A phenylalanine on one of the target's helices lies in the middle of this binding site, with a glycine one turn away, two tryptophans on a neighboring helix and charged residues around the rim. The target is a MarR family winged helix-turn-helix transcriptional regulator, and the binder was a helical minibinder of 66 residues.

Target sequence: MLPEPPPGPGPGSAPEAEDPSRAHLAGAGPALFRLVRFWSRRWVTAAAGEVTGDMSRVQDILVLEAVDAASARLGEVSVTDVAHELGLDRSGASRMIGAAVEHGYLVRASSAQDARRATLTVTPAGADILTGAHAFQEEAFARLTANWDPDEAASFARGLRRLADEVHTS

Starting binder: SMSKRERLERILRQLEENYAYFQRYLKKLEAKGDEGAEVAAEMARIELAAIAAEYEAISRYLEENQ

At the start, the binder's second helix lay across target G132, A133 and F136, while its first helix reached target E139 and R143. All structures and changes in binding described here were computed, and none was checked by measurement. Each round mutated the best design so far and was compared with it.

## Round 1: E42W

With E42W, in the binder's second helix, predicted binding improved. The glutamate had rested against target R57 alone. The tryptophan kept that contact, spread onto target W43, D54, V58 and I61, and hydrogen-bonded to D54. Although binder V39 lost touch with R57 and I61, the broad ring probably covered this largely nonpolar patch better than a carboxylate could. The mutation was carried forward.

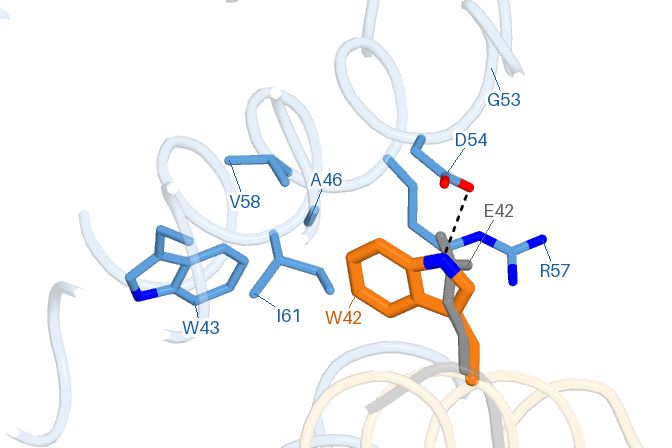
E42W beside target W43, D54, R57, V58 and I61, with the old side chain gray, the new one orange and target residues blue. Only one of the repeated predictions is pictured each time, with dashes for its possible hydrogen bonds; the description keeps to bonds found in a majority of the models.

## Round 2: E17K+N18R+M43W

The combination E17K+N18R+M43W ranked far lower and was dropped. Binder position 17 only grazed target R143 in either form. Replacing N18 removed a hydrogen bond to R143 and put a positive charge near target R42. The new tryptophan at 43 touched more of the target than methionine had, but binder Y25, W42 and A50 each lost a contact. Charge repulsion, crowding or both may have been responsible.

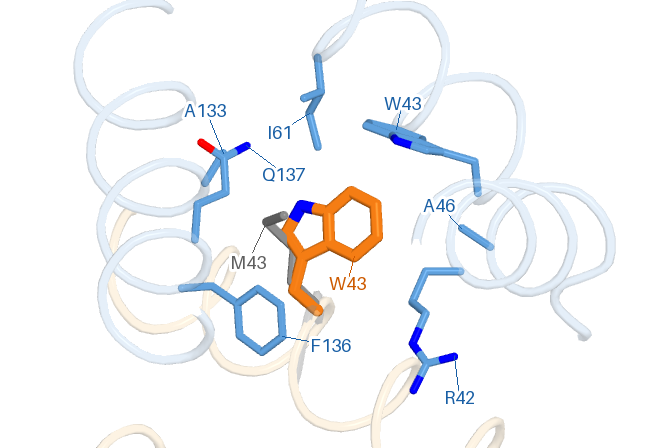
M43W among target R42, W43, I61, A133 and F136.

## Round 3: G36P

G36P strengthened the modelled interaction. The glycine, near the start of the binder's second helix, had hardly reached target D128 and G132, whereas proline packed against D128 and T131. Binder E35 shifted onto D128, giving up target I129 and a hydrogen bond to target Y105. Proline is well tolerated in the first turn of a helix, and here it may have stiffened the backbone while adding contact surface. It was kept.

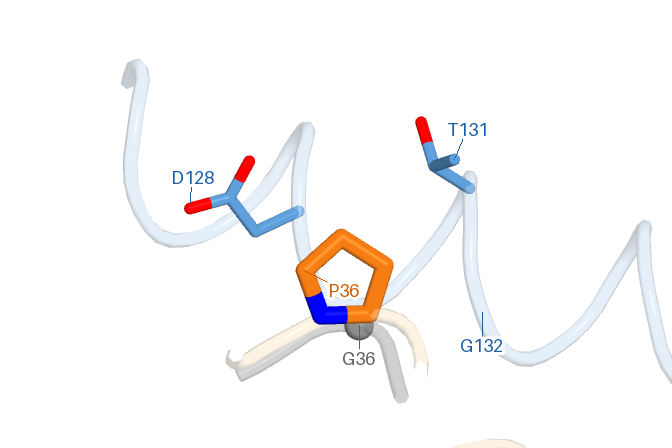
G36P next to target D128, T131 and G132.

## Round 4: A44M

Predicted binding was reduced by A44M, so the alanine stayed. Both side chains lay against target F136, and the longer one found no additional partner. Contacts shifted nearby, with binder F22 losing F136 and binder I46 moving from target R42 to W43. The methionine may have disturbed a fit that was already close.

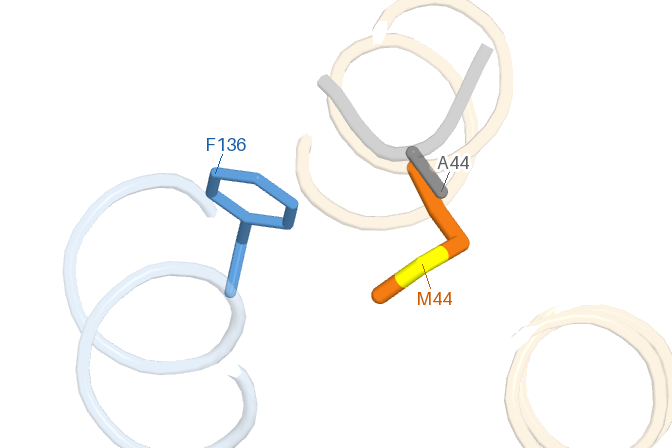
A44M against target F136.

## Round 5: V39L+R45S+E47K

V39L+R45S+E47K ranked far lower, and the variant could not be placed reliably on the target. In the best design so far, binder V39 sat on target I129 and G132, binder R45 was peripheral, and binder E47 touched F136 and formed a salt bridge with target R42. Lysine would turn that attraction into repulsion, a plausible cost that could not be separated from the other mutations. None was retained.

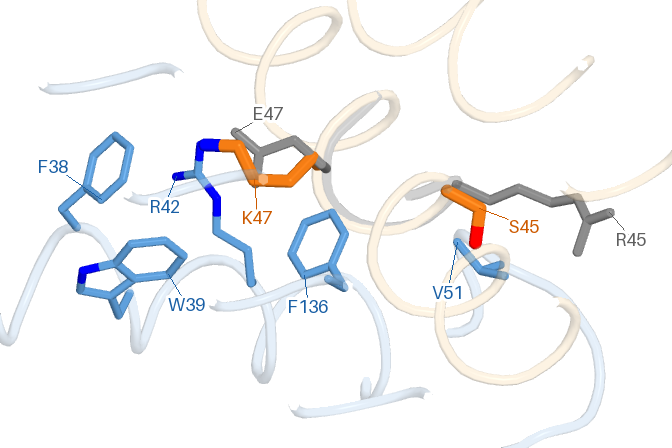
E47K and R45S laid onto the earlier design's pose, near target W39, R42, V51 and F136.

## Round 6: M43Q+I46L+A49L

The modelled interaction got weaker with M43Q+I46L+A49L, and the set was discarded. Glutamine occupied the methionine's place on target A133 and F136. Leucine at binder position 46 kept target A46 but exchanged target R42 and V51 for T45, which the leucine at 49 also touched. A polar amide on a nonpolar surface was one possible cause.

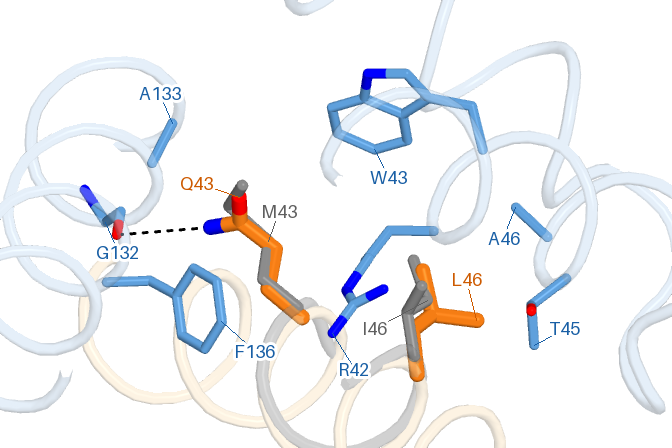
M43Q and I46L with target R42, T45, A46, A133 and F136.

## Round 7: M43Q

On its own, M43Q also ranked lower. The glutamine still lay on target A133 and F136 and even made a hydrogen bond to the backbone of G132. Burying an amide means stripping away its water, and that bond probably did not repay the cost. Methionine remained.

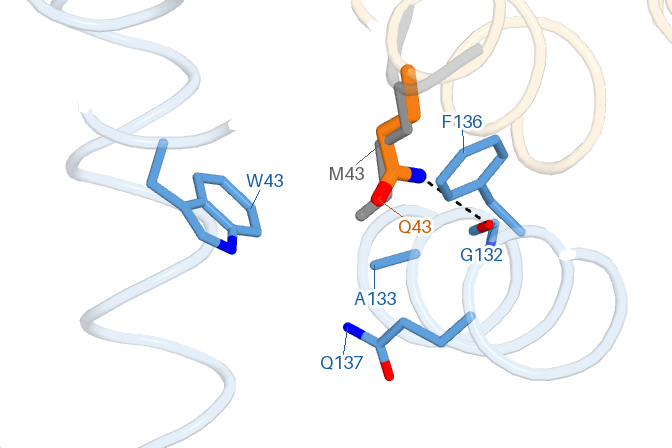
M43Q beside target G132, A133 and F136.

## Round 8: I11R+E47Y+A50M

For I11R+E47Y+A50M, predicted binding was improved. Binder position 11, in the first helix, had no lasting target contact before or after. Tyrosine at 47 gave up the salt bridge to target R42, kept F136 and reached target W39. Methionine at 50 extended the alanine's contact with R42 to target W39 and W43, and binder M43 and I46 also settled onto that W43.

Fuller coverage of the target's aromatic rings probably outweighed the lost charge pair, though no single mutation could be credited. All three were carried forward.

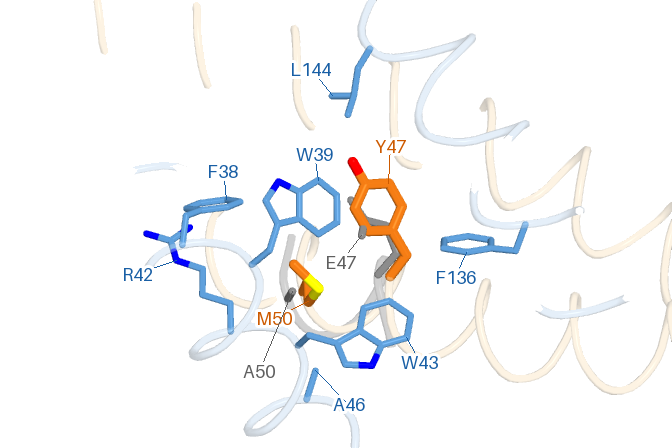
E47Y and A50M facing target W39, R42, W43 and F136.

## Round 9: Y21E

Y21E, in the binder's first helix, weakened the modelled interaction and was not kept. The tyrosine had lain against target E139 and R143 and donated a hydrogen bond to E139. Glutamate formed a salt bridge with R143 but lost E139 altogether. An exposed charge pair was apparently a poor exchange for a ring that engaged both residues.

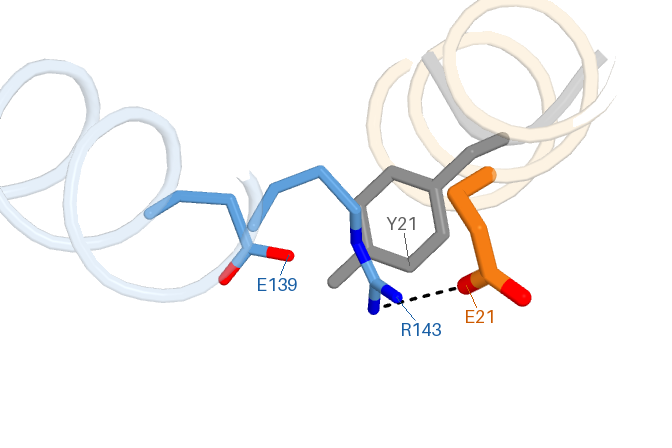
Y21E near target E139 and R143.

## Round 10: P36G+V39I+M50I

A lower ranking followed P36G+V39I+M50I, leaving the best design so far in place. Glycine surrendered the proline's packing on target D128 and T131. Isoleucine at binder position 39 added target R57 and A133, while isoleucine at 50 traded target W39 for F38 and A46. Undoing the gain of round 3 probably contributed, and the isoleucines' own effects remained unknown.

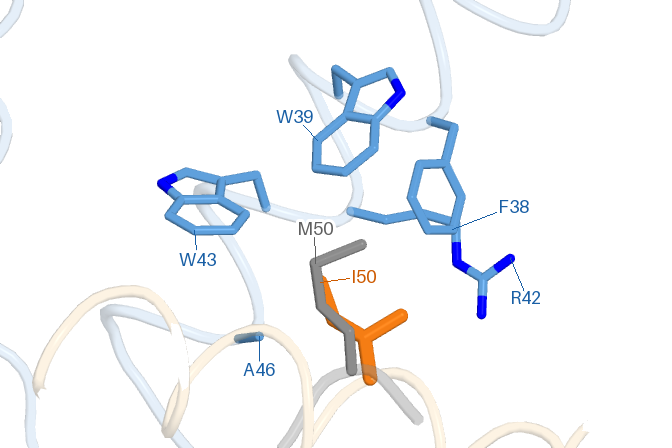
M50I among target F38, W39, R42, W43 and A46.

## Round 11: Y21F+Y25F+A44V

Y21F+Y25F+A44V reduced predicted binding and was set aside. Both phenylalanines preserved the tyrosines' packing on target E139, but binder position 21 could no longer hydrogen-bond to it. Valine at 44 stayed on target F136, and binder F22 again lost that ring, as it had with A44M. Either the missing hydroxyl or the extra bulk could explain the result.

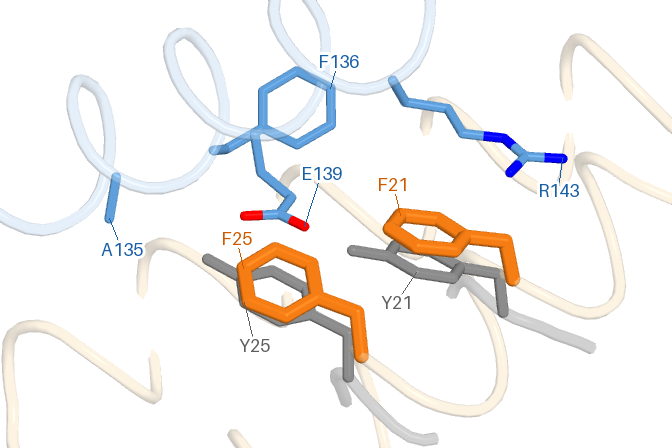
Y21F and Y25F alongside target F136, E139 and R143.

## Round 12: Y21K+A40V+E54L

With Y21K+A40V+E54L the design ranked far lower and was rejected. No dependable bound arrangement emerged, so only the former contacts offered clues. Binder Y21 had engaged target E139 and R143, binder A40 had sat directly on target G132, and binder E54 had formed a salt bridge with target R42. Losing either polar interaction, or crowding the glycine, might have mattered.

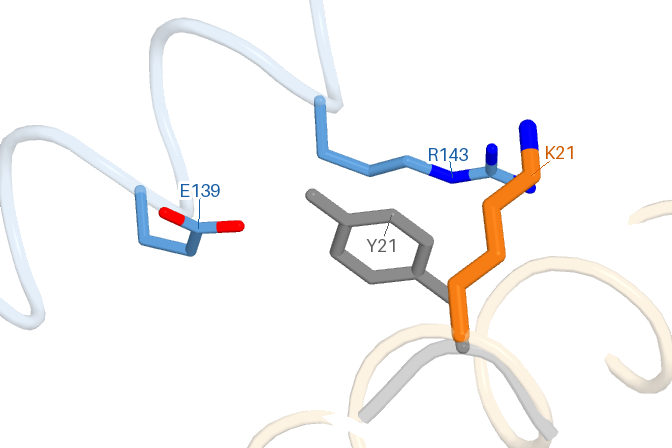
Y21K laid onto the earlier design's pose, beside target E139 and R143.

## Round 13: P36K+A40V+W42E

The modelled interaction became much weaker with P36K+A40V+W42E, and none of these mutations survived. Lysine at binder position 36 gained a salt bridge to target D128 but left T131. Valine at 40 touched target A133 as well as G132, while binder V39 slipped off G132. Glutamate at 42 kept only target R57, abandoning V58 and I61. Reversing round 1 was a likely cost, perhaps compounded by the other two changes.

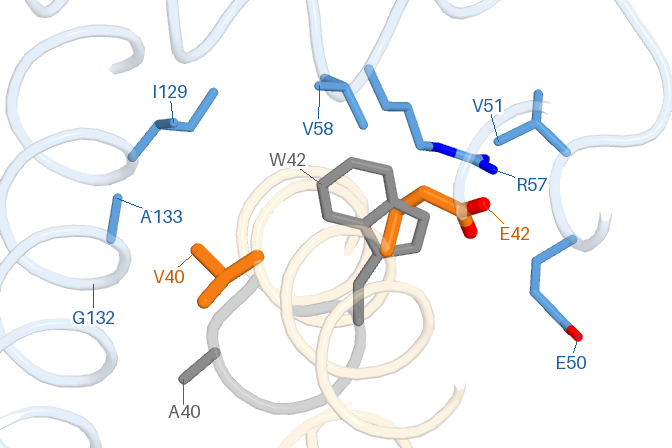
W42E and A40V with target R57, V58, G132 and A133.

## Round 14: P36Y+V39S+Y47W

P36Y+V39S+Y47W greatly reduced predicted binding and was not adopted. Tyrosine at binder position 36 left target D128 and lay along T131, G132 and A135. Serine at 39 hydrogen-bonded to the backbone of target I129 and A133, and tryptophan at 47 reached further, to target A140 and L144. Binder E35 lost D128, and binder E54 lost its salt bridge to target R42. With gains and losses so mixed, the contacts did not explain the size of the drop.

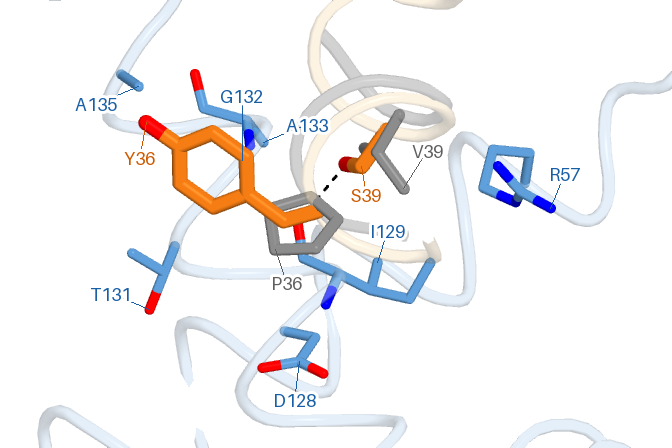
V39S and P36Y near target D128, I129, T131, G132, A133 and A135.

## Round 15: N18D

After N18D, predicted binding was essentially unchanged. The binder's hydrogen bond to target R143 became a salt bridge, and binder Y47 picked up target W43. At the rim of the site, where water screens charges, a neutral and a charged partner may serve about equally well. The asparagine stayed.

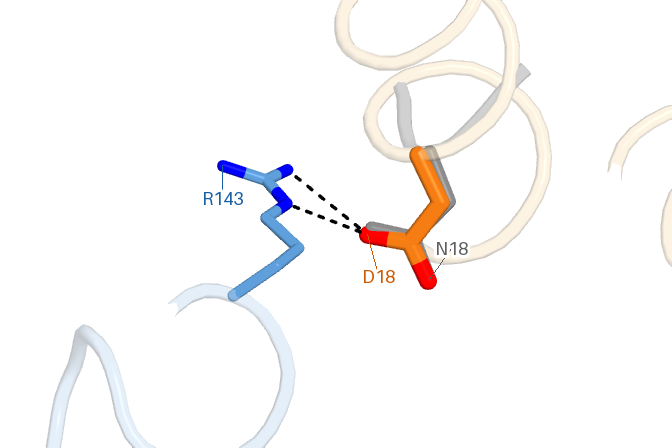
N18D next to target R143.

## Round 16: A40F

A40F ranked far lower, with no trustworthy model of the complex, and alanine was retained. The binder's methyl group had rested on target G132, whose lack of a side chain lets two helices approach closely. A phenyl ring probably could not fit without pushing them apart, which would also be consistent with the poor showing of both variants containing A40V.

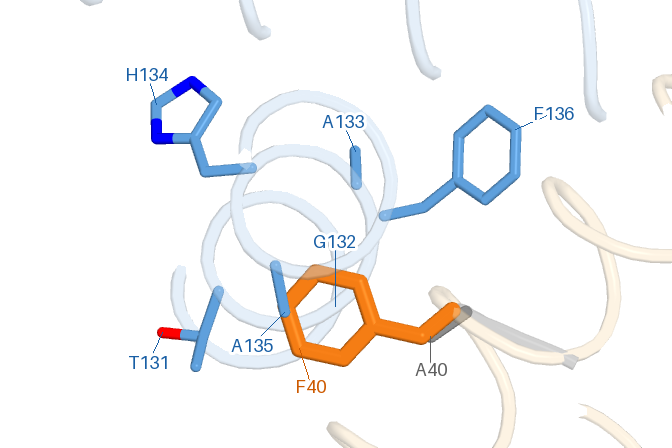
A40F laid onto the earlier design's pose, against target T131, G132, A133 and F136.

## The resulting design

The best design overall came from round 8 and carried I11R+G36P+E42W+E47Y+A50M. It ranked far higher than the starting binder, and its interface was predicted with confidence.

Final binder: SMSKRERLERRLRQLEENYAYFQRYLKKLEAKGDEPAEVAAWMARIYLAMIAAEYEAISRYLEENQ

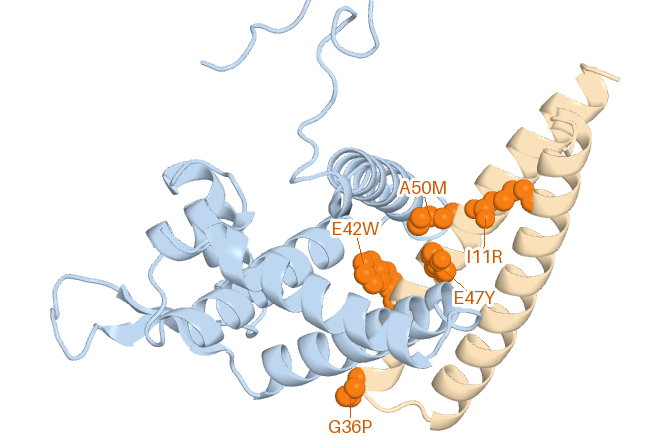
The final complex, with the target pale blue, the binder pale orange and side chains that differ from the start as orange spheres.

## What this target asks of a binder

The predictions favor a helix with small side chains where it passes closest to the target and large ones where it can reach outward. Binder positions 40 and 44 suited alanine, facing target G132 and F136. Between them, nonpolar M43 covered target W43, A133 and F136, flanked by binder V39 and I46. Tryptophan was favored at binder position 42, over target R57, V58 and I61, and proline at 36, against target D128 and T131. Binder Y47 and M50, supported only as part of a combination, covered the aromatic patch around target W39.

At the rim, the predictions favor tyrosine at binder position 21 for target E139 and R143, and either asparagine or aspartate at 18 for R143. Binder F22 packed on target F136, A140 and R143, while binder E38 and E54 paired with target R57 and R42, although these three were never tested individually.

The changes to avoid are added bulk at binder positions 40 and 44, a polar amide at 43 and, less certainly, positive charge near target R42. A new hydrogen bond or salt bridge was not enough to improve predicted binding when it replaced a well-fitted methionine or aromatic ring.